# Design review: a minibinder for a tail assembly chaperone

The target is a tail assembly chaperone from the Terrabacteria group.

Target sequence: MSKIIIDTKILPIKVDQVEVVPTGAVGDISRETMIKLLESADPKENEEYVDFIKRQADAKKAALDLLKLVLGLSTKQIDKINSELEESTIDNYVGYVESLLQGLATGSYADFEKAQKDDGEEVTDPKSDEDDD

Starting binder sequence: DYDPFADAIADILESYAERKGLELTFSREDVEERFRYYMERLGSDSEARKRRVFKAVVKEFLRFRVRELRQ

The predicted pose of the binder on its target:
Amino acid sequence: MSKIIIDTKILPIKVDQVEVVPTGAVGDISRETMIKLLESADPKENEEYVDFIKRQADAKKAALDLLKLVLGLSTKQIDKINSELEESTIDNYVGYVESLLQGLATGSYADFEKAQKDDGEEVTDPKSDEDDD
Amino acid sequence: DYDPFADAIADILESYAERKGLELTFSREDVEERFRYYMERLGSDSEARKRRVFKAVVKEFLRFRVRELRQ
């Protein structure tokens, strides 16, 4: 069973990397968390703002729980991450971990983050309806 | 022409539908075709671009799932 190496240099956990076996159970949790995060990015049709904010909070808790499980962290370490890192950094790092677990990325977090910034913004359907017949 | 990103999209959607008891109204081939659509029009096949398209396609297909199980 192959192990993957997850770069943890930016986390306040005193290790530079963690080895993880990408079992089916880890993959299932990673995929479920990814969907929660993607669904929380946009409000649903006719959704009340309070409910949207609650879904976002639930998704972020699931993301931290994923990090705790996958990286083998204590609650104290998760609390330190949550208190010391910017929320956007945590979001990007969770995306990095999920990408590694799904086989969609390799390498360091620094390389992942640089590639994300260099490639620009969110992808939308290229055929917008402006001036289109 | 085979792309692991498109397979991962299908895997995620299938896994999600199974856990939630939802019926998919599309096939794995539909996912692969939609992924290819974005990639061809954007002109780049960098891994960063594929990850962005991955997210866009997952979000797009999740929206079409608002319909529950078909009888």

However plausible they seem, all structures and binding effects here are computed predictions, not measurements.

## Trial 1: Positions 19 and 54

Mutating R to G at position 19 and F to I at position 54 lowers predicted affinity, so the starting binder remains the working design. R19, on helix 1, forms a salt bridge with target E32, while F54, on helix 3, rests against target M34 and L104. The variant cannot be placed reliably on the target. Glycine may loosen the helix and isoleucine may cover less hydrophobic surface, but their effects cannot be separated.

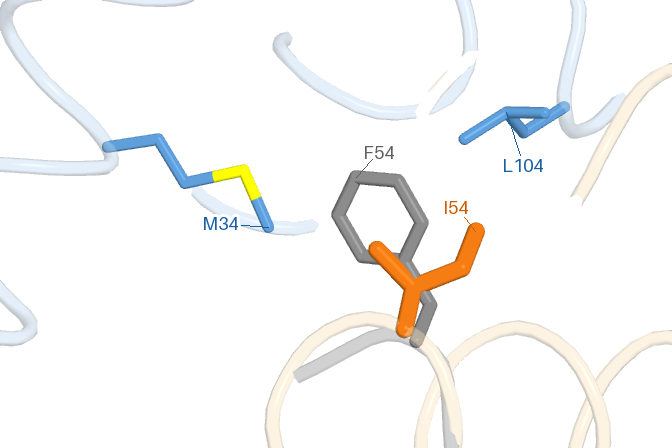
F to I at position 54 beside target M34 and L104, with the old side chain gray, the new one orange and target residues blue. These views use one predicted model apiece and draw its polar contacts as dashes; the discussion ignores those that don't recur across predictions.

## Trial 2: Positions 16 and 65

Together, Y to N at position 16 and R to M at position 65 are predicted to destabilize the complex, and neither is kept. Y16, on helix 1, lies against target I35 and hydrogen-bonds to E39; R65, on helix 3, has no consistent partner. Losing the aromatic ring seems the likelier cause, though there is no dependable model of the variant complex to support this.

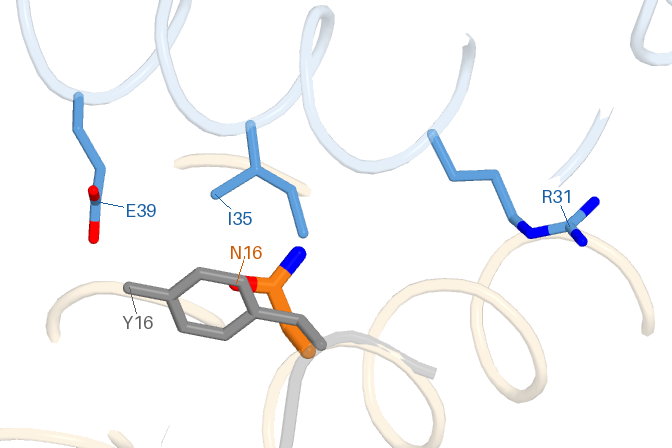
Y to N at position 16, overlaid on the earlier design's pose, with target R31, I35 and E39.

## Trial 3: Positions 41 and 42

With R to H at position 41 and L to A at position 42, predicted affinity increases, and both mutations enter the working design. On helix 2, R41 leans on target P126 and L42 grazes V123 and P126. Neither replacement makes a lasting contact, but binder R51 gains a hydrogen bond to target Q116. Smaller side chains beside this target loop may let the binder settle differently, although neither mutation can be credited alone.

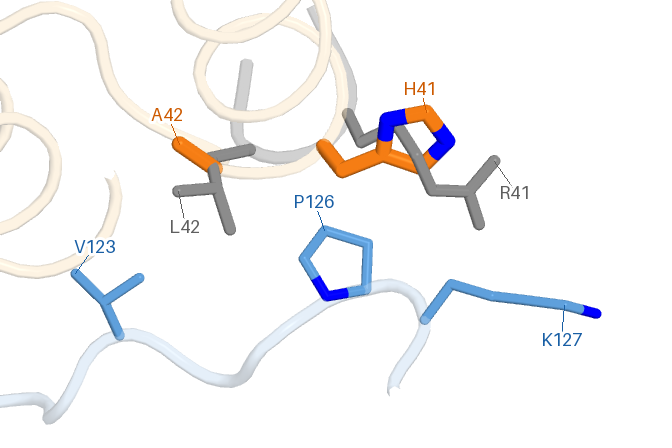
R to H at position 41 and L to A at position 42, near target V123, P126 and K127.

## Trial 4: Position 62

Changing L to R at position 62 makes predicted affinity much lower, so leucine stays. L62, on helix 3, meets the hydrophobic side chain of target I35, and with arginine no clear binding arrangement emerges. A long, charged side chain probably fits poorly here, since it would have to shed water to lie against a nonpolar surface.

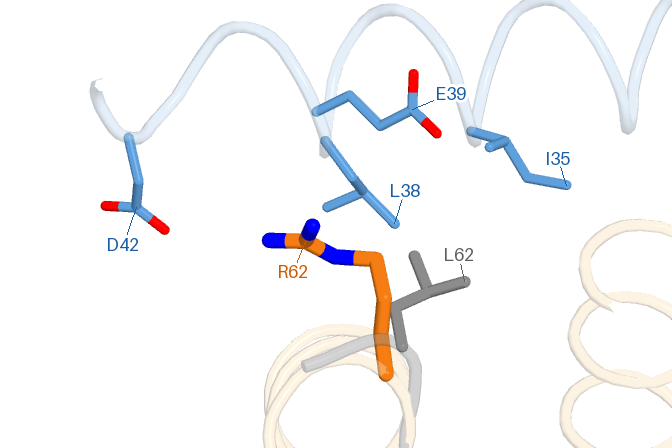
L to R at position 62, with target I35, L38, E39 and D42.

## Trial 5: Position 52

The mutation R to K at position 52 leaves predicted affinity about the same and is not adopted. From helix 3, R52 hydrogen-bonds to the backbone of target Q116, forms a salt bridge with D119 and touches G120. Lysine preserves both polar interactions and lies along D119, which plausibly makes it an even exchange.

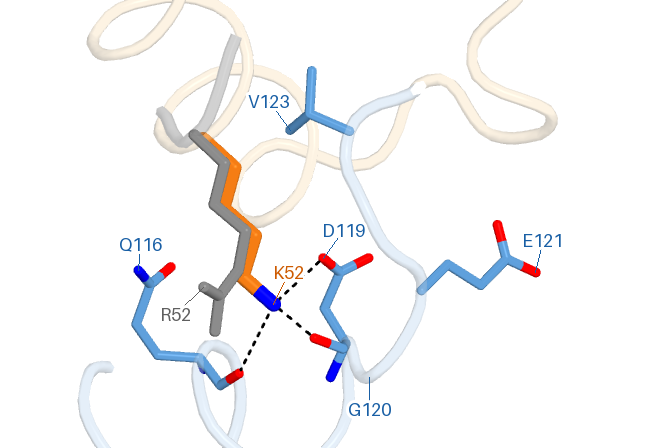
R to K at position 52, with target Q116, D119, G120, E121 and V123.

## Trial 6: Position 64

After F to Y at position 64, predicted affinity is essentially unchanged, and the working design keeps phenylalanine. F64, on helix 3, makes no sustained contact with the target, and tyrosine only brushes target D131. The added hydroxyl appears too peripheral to matter.

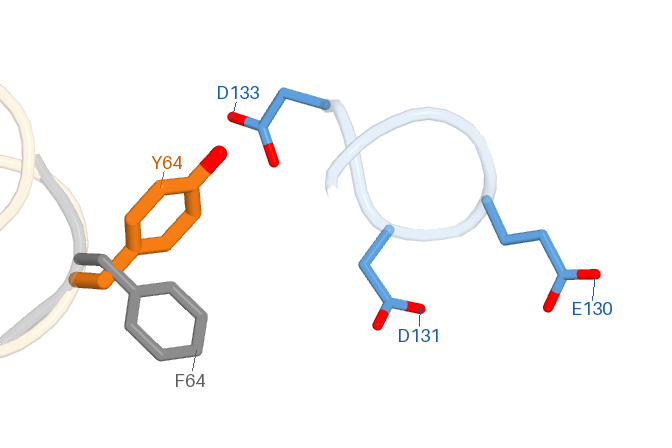
F to Y at position 64, near target E130, D131 and D133.

## Trial 7: Positions 49 and 62

Combining R to M at position 49 with L to M at position 62 is predicted to destabilize the complex greatly, and both are dropped. R49, early in helix 3, forms a salt bridge with target D119 and a hydrogen bond to the backbone of E121, while binder L62 contacts target I35. The variant has no well-defined placement. Methionine removes the charge at one site and replaces a branched side chain with a more flexible one at the other; this trial alone cannot apportion the loss.

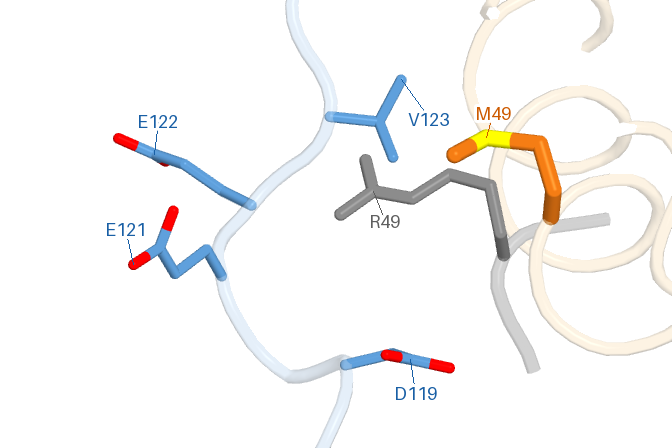
R to M at position 49, with target D119, E121, E122 and V123.

## Trial 8: Positions 49 and 54

Pairing R to M at position 49 with F to V at position 54 has little effect on predicted affinity, and the working design stands. M49 gives up the contacts with target D119 and E121, and V54 reaches target L104 but no longer M34. Elsewhere, binder R51 gains packing against target L104, while binder K59 loses contact with target L38. Since M49 is tolerated here, the loss in trial 7 more likely stems from M62 or from that particular combination.

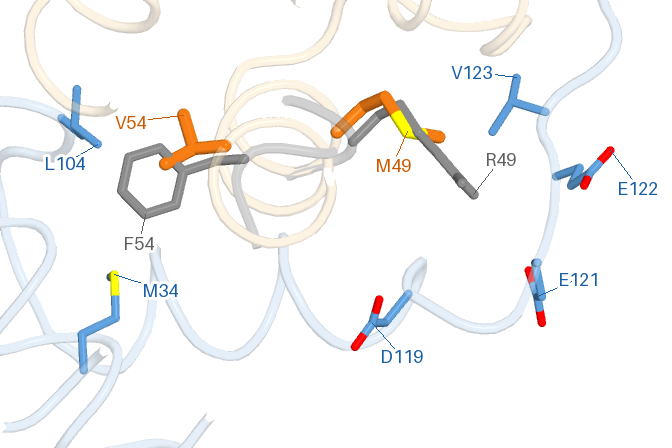
R to M at position 49 and F to V at position 54, with target M34, L104, D119 and E121 to V123.

## Trial 9: Positions 5 and 38

With F to N at position 5 and Y to M at position 38, predicted affinity decreases sharply, and the pair is discarded. F5, on helix 1, covers target L104, and Y38, on helix 2, lies along target V123, D125 and P126. The variant yields no trustworthy bound structure. Removing rings from two separate patches probably costs too much packing, though either mutation could dominate.

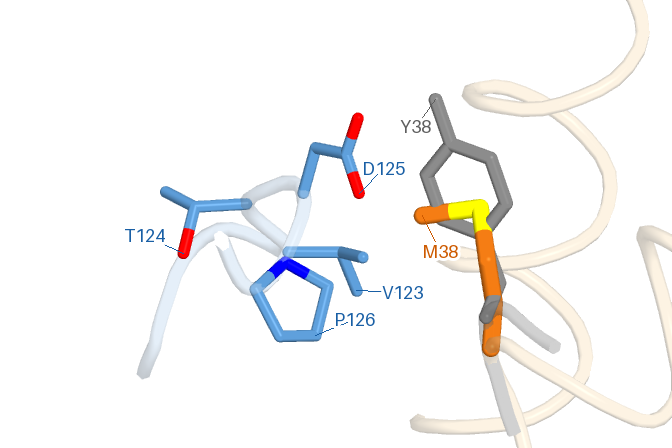
Y to M at position 38, beside target V123, T124, D125 and P126.

## Trial 10: Positions 48 and 49

The mutations A to G at position 48 and R to E at position 49 give lower predicted affinity and are not kept. A48, on helix 3, nestles against target A115, Q116 and D119, whereas glycine only skims the first two. E49 loses arginine's bonds to target D119 and E121 and just reaches V123. Binder R51 also trades its hydrogen bond to target Q116 for one to S99. Weaker packing, a more flexible helix and negative charge near an acidic stretch could each contribute.

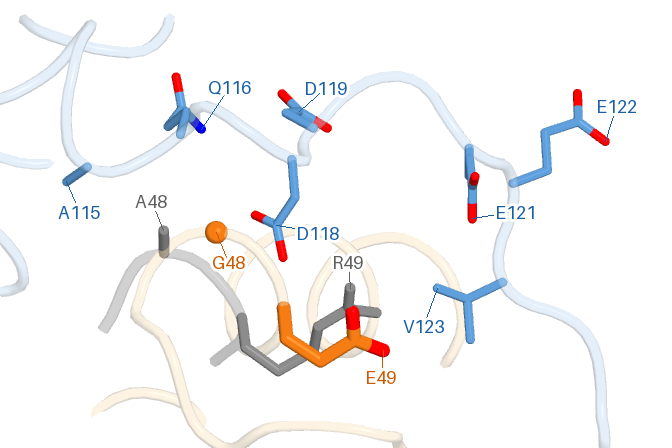
A to G at position 48 and R to E at position 49, with target residues including A115, Q116, D119, E121 and V123.

## Trial 11: Position 11

Changing D to E at position 11 hardly moves predicted affinity, so aspartate remains. Both acids on helix 1 make only glancing contact with target R31. Binder R51 gains contact with target A105 and binder R63 forms a salt bridge with target D42, but binder Y37 and Y38 lose their packing against target P126. These shifts may offset one another.

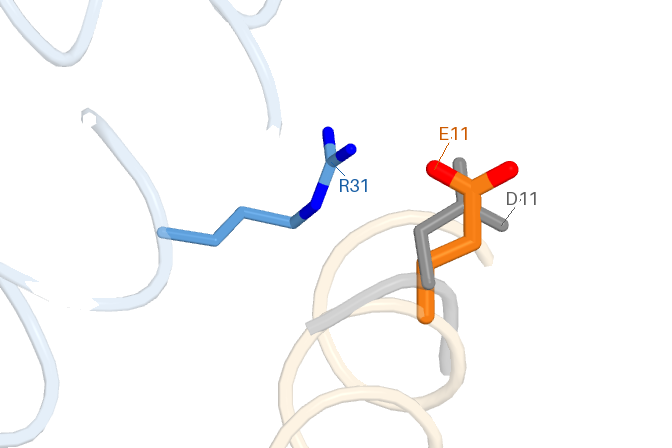
D to E at position 11, near target R31.

## Trial 12: Position 5

The single mutation F to Y at position 5 is predicted to destabilize the complex and is set aside. Either ring contacts target L104, but the variant lacks the hydrogen bond between binder R51 and target Q116. A hydroxyl may be unwelcome at this hydrophobic patch, although the local contacts do not explain the loss.

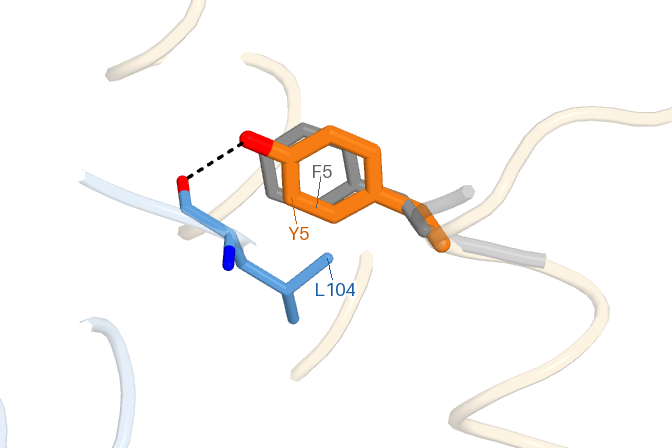
F to Y at position 5, beside target L104.

## Trial 13: Position 19

Reversing the charge with R to E at position 19 leaves predicted affinity roughly level, and arginine is retained. The salt bridge to target E32 gives way to two neighboring negative charges. The lack of a penalty suggests that this pairing contributes little, perhaps because water screens it. Its loss alone is therefore unlikely to explain trial 1.

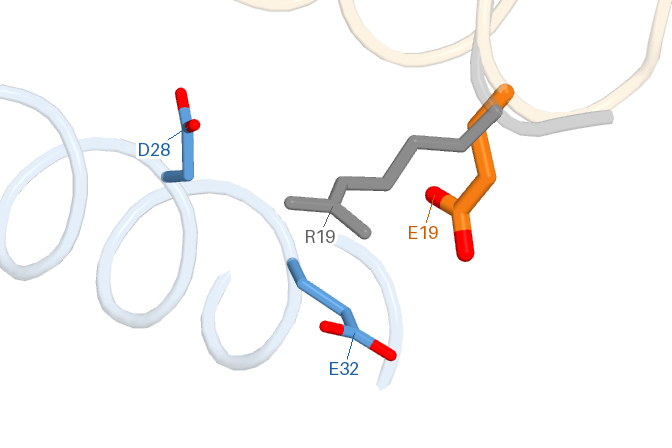
R to E at position 19, with target D28 and E32.

## Trial 14: Position 37

With Y to Q at position 37, predicted affinity is comparable, and the working design is unchanged. Y37, on helix 2, rests on target P126, while glutamine only grazes P126 and E130. Binder H41 now contacts target T124, and binder R52 hydrogen-bonds to the backbone of target D119, possibly compensating for the missing ring.

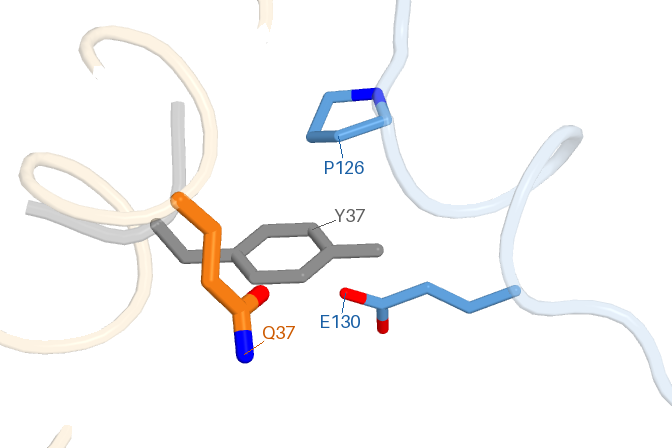
Y to Q at position 37, near target P126 and E130.

## Trial 15: Positions 11 and 59

Introducing D to R at position 11 and K to L at position 59 makes no clear difference to predicted affinity, and neither is carried forward. Position 11 still scarcely reaches target R31. On helix 3, L59 preserves lysine's contact with target L38 but loses the salt bridge to D42. Nonpolar packing may be what matters there, unless the two mutations mask each other.

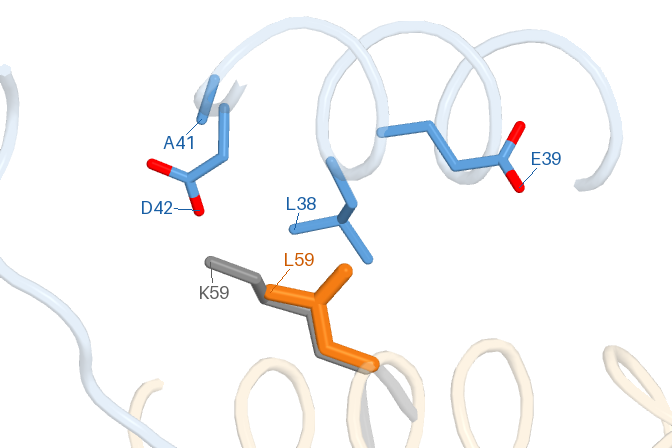
K to L at position 59, with target L38, E39, A41 and D42.

## Trial 16: Position 52

After R to N at position 52, predicted affinity holds about steady, so arginine stays. Asparagine loses the bonds to target Q116 and D119 but still touches G120 and hydrogen-bonds to its backbone. Binder S44 and S46 both gain hydrogen bonds to target D119, suggesting that neutral donors can stand in for the salt bridge.

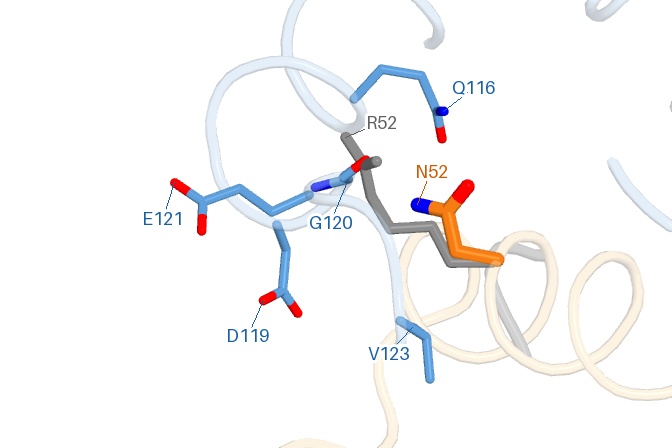
R to N at position 52, with target Q116, D119, G120, E121 and V123.

## Trial 17: Position 65

Mutating R to L at position 65 gives much the same predicted affinity, and leucine is not adopted. Neither side chain consistently engages the target, and a new hydrogen bond from binder R52 to the backbone of target D119 brings no evident benefit. This tolerance further points to position 16 as the source of the loss in trial 2.

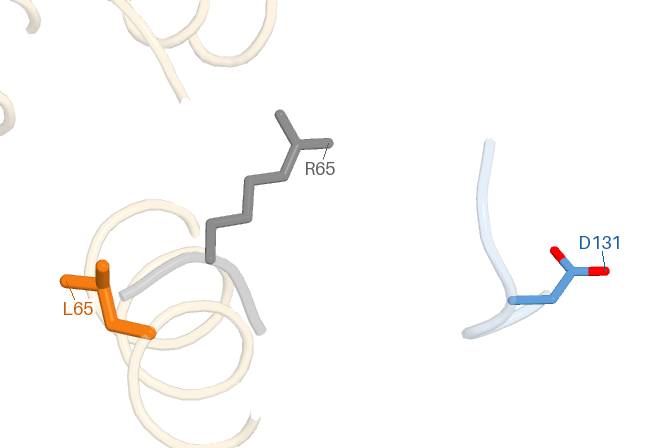
R to L at position 65, with target D131.

## Trial 18: Positions 48 and 67

With A to I at position 48 and R to Y at position 67, predicted affinity is far lower, and both are rejected. A48 sits against target A115, Q116 and D119, whereas binder R67 lies in a loop with no regular target partner. No bound arrangement is predicted with confidence. Bulky, branched isoleucine may crowd the target helix, though its effect is not isolated.

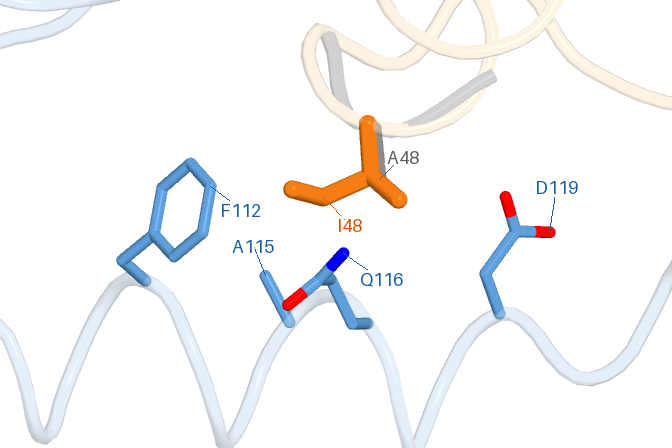
A to I at position 48, with target F112, A115, Q116 and D119.

## Trial 19: Position 12

With I to F at position 12, predicted affinity is far higher, and the mutation joins the working design. On helix 1, I12 contacts target R31 and I35; phenylalanine keeps both and also reaches M34 and Q102. The larger ring probably fills the space between these helical residues more completely.

Elsewhere, binder S15 meets target R31, binder S46 hydrogen-bonds to target D119, and binder R51 settles against target L104. The gains appear to outweigh losing the contact of binder A8 with target L104 and the salt bridge of binder R19 with target E32.

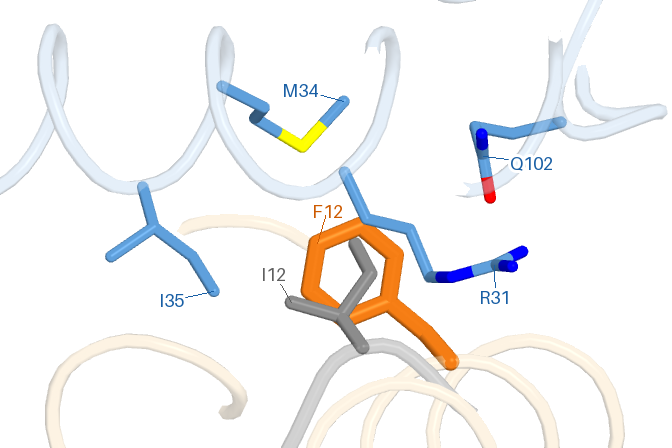
I to F at position 12, with target R31, M34, I35 and Q102.

## The final design and what the target wants

The best design comes from trial 19 and has much higher predicted affinity than the starting binder. It carries I to F at position 12, R to H at position 41 and L to A at position 42, and its interface is modelled with confidence.

Final binder sequence: DYDPFADAIADFLESYAERKGLELTFSREDVEERFRYYMEHAGSDSEARKRRVFKAVVKEFLRFRVRELRQ

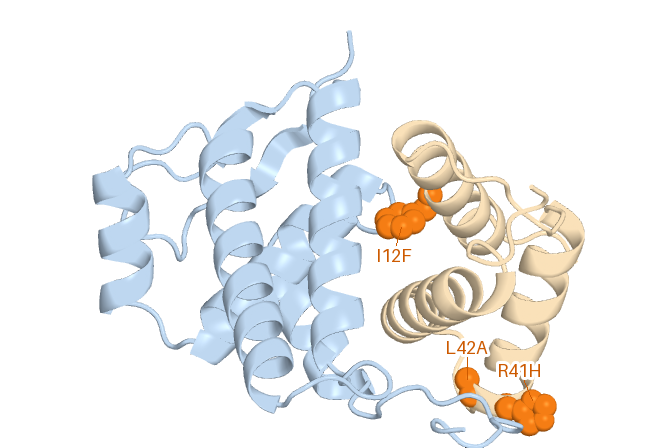
The final complex, with the target pale blue, the binder pale orange and side chains that differ from the start as orange spheres.

Above all, the predictions favor well-fitted hydrophobic side chains against target M34, I35 and L104. Single mutations support phenylalanine over isoleucine at binder position 12, phenylalanine over tyrosine at 5, and leucine over arginine at 62. Paired mutations suggest, less firmly, keeping Y16 against target I35, Y38 against target V123 and P126, and a small alanine at 48 against the target helix around A115. Binder H41 and A42 are favored as a pair.

Binder R51 links target L104, A105, F112 and Q116, and binder K55 and V58 cover target L38, but none of the three is tested by mutation. Individual salt bridges from binder positions 19, 49, 52 and 59 look replaceable, and the mutations tried at 11, 37, 64 and 65 offer no predicted gain. Position 54 remains unresolved, since valine appears in a neutral pair and isoleucine in an unfavorable one.

The predictions argue against added polarity at binder position 5 and positive charge at 62. With less certainty, they also disfavor methionine at 62, either glycine or a bulky residue at 48, and an acid at 49 facing the target's acidic stretch.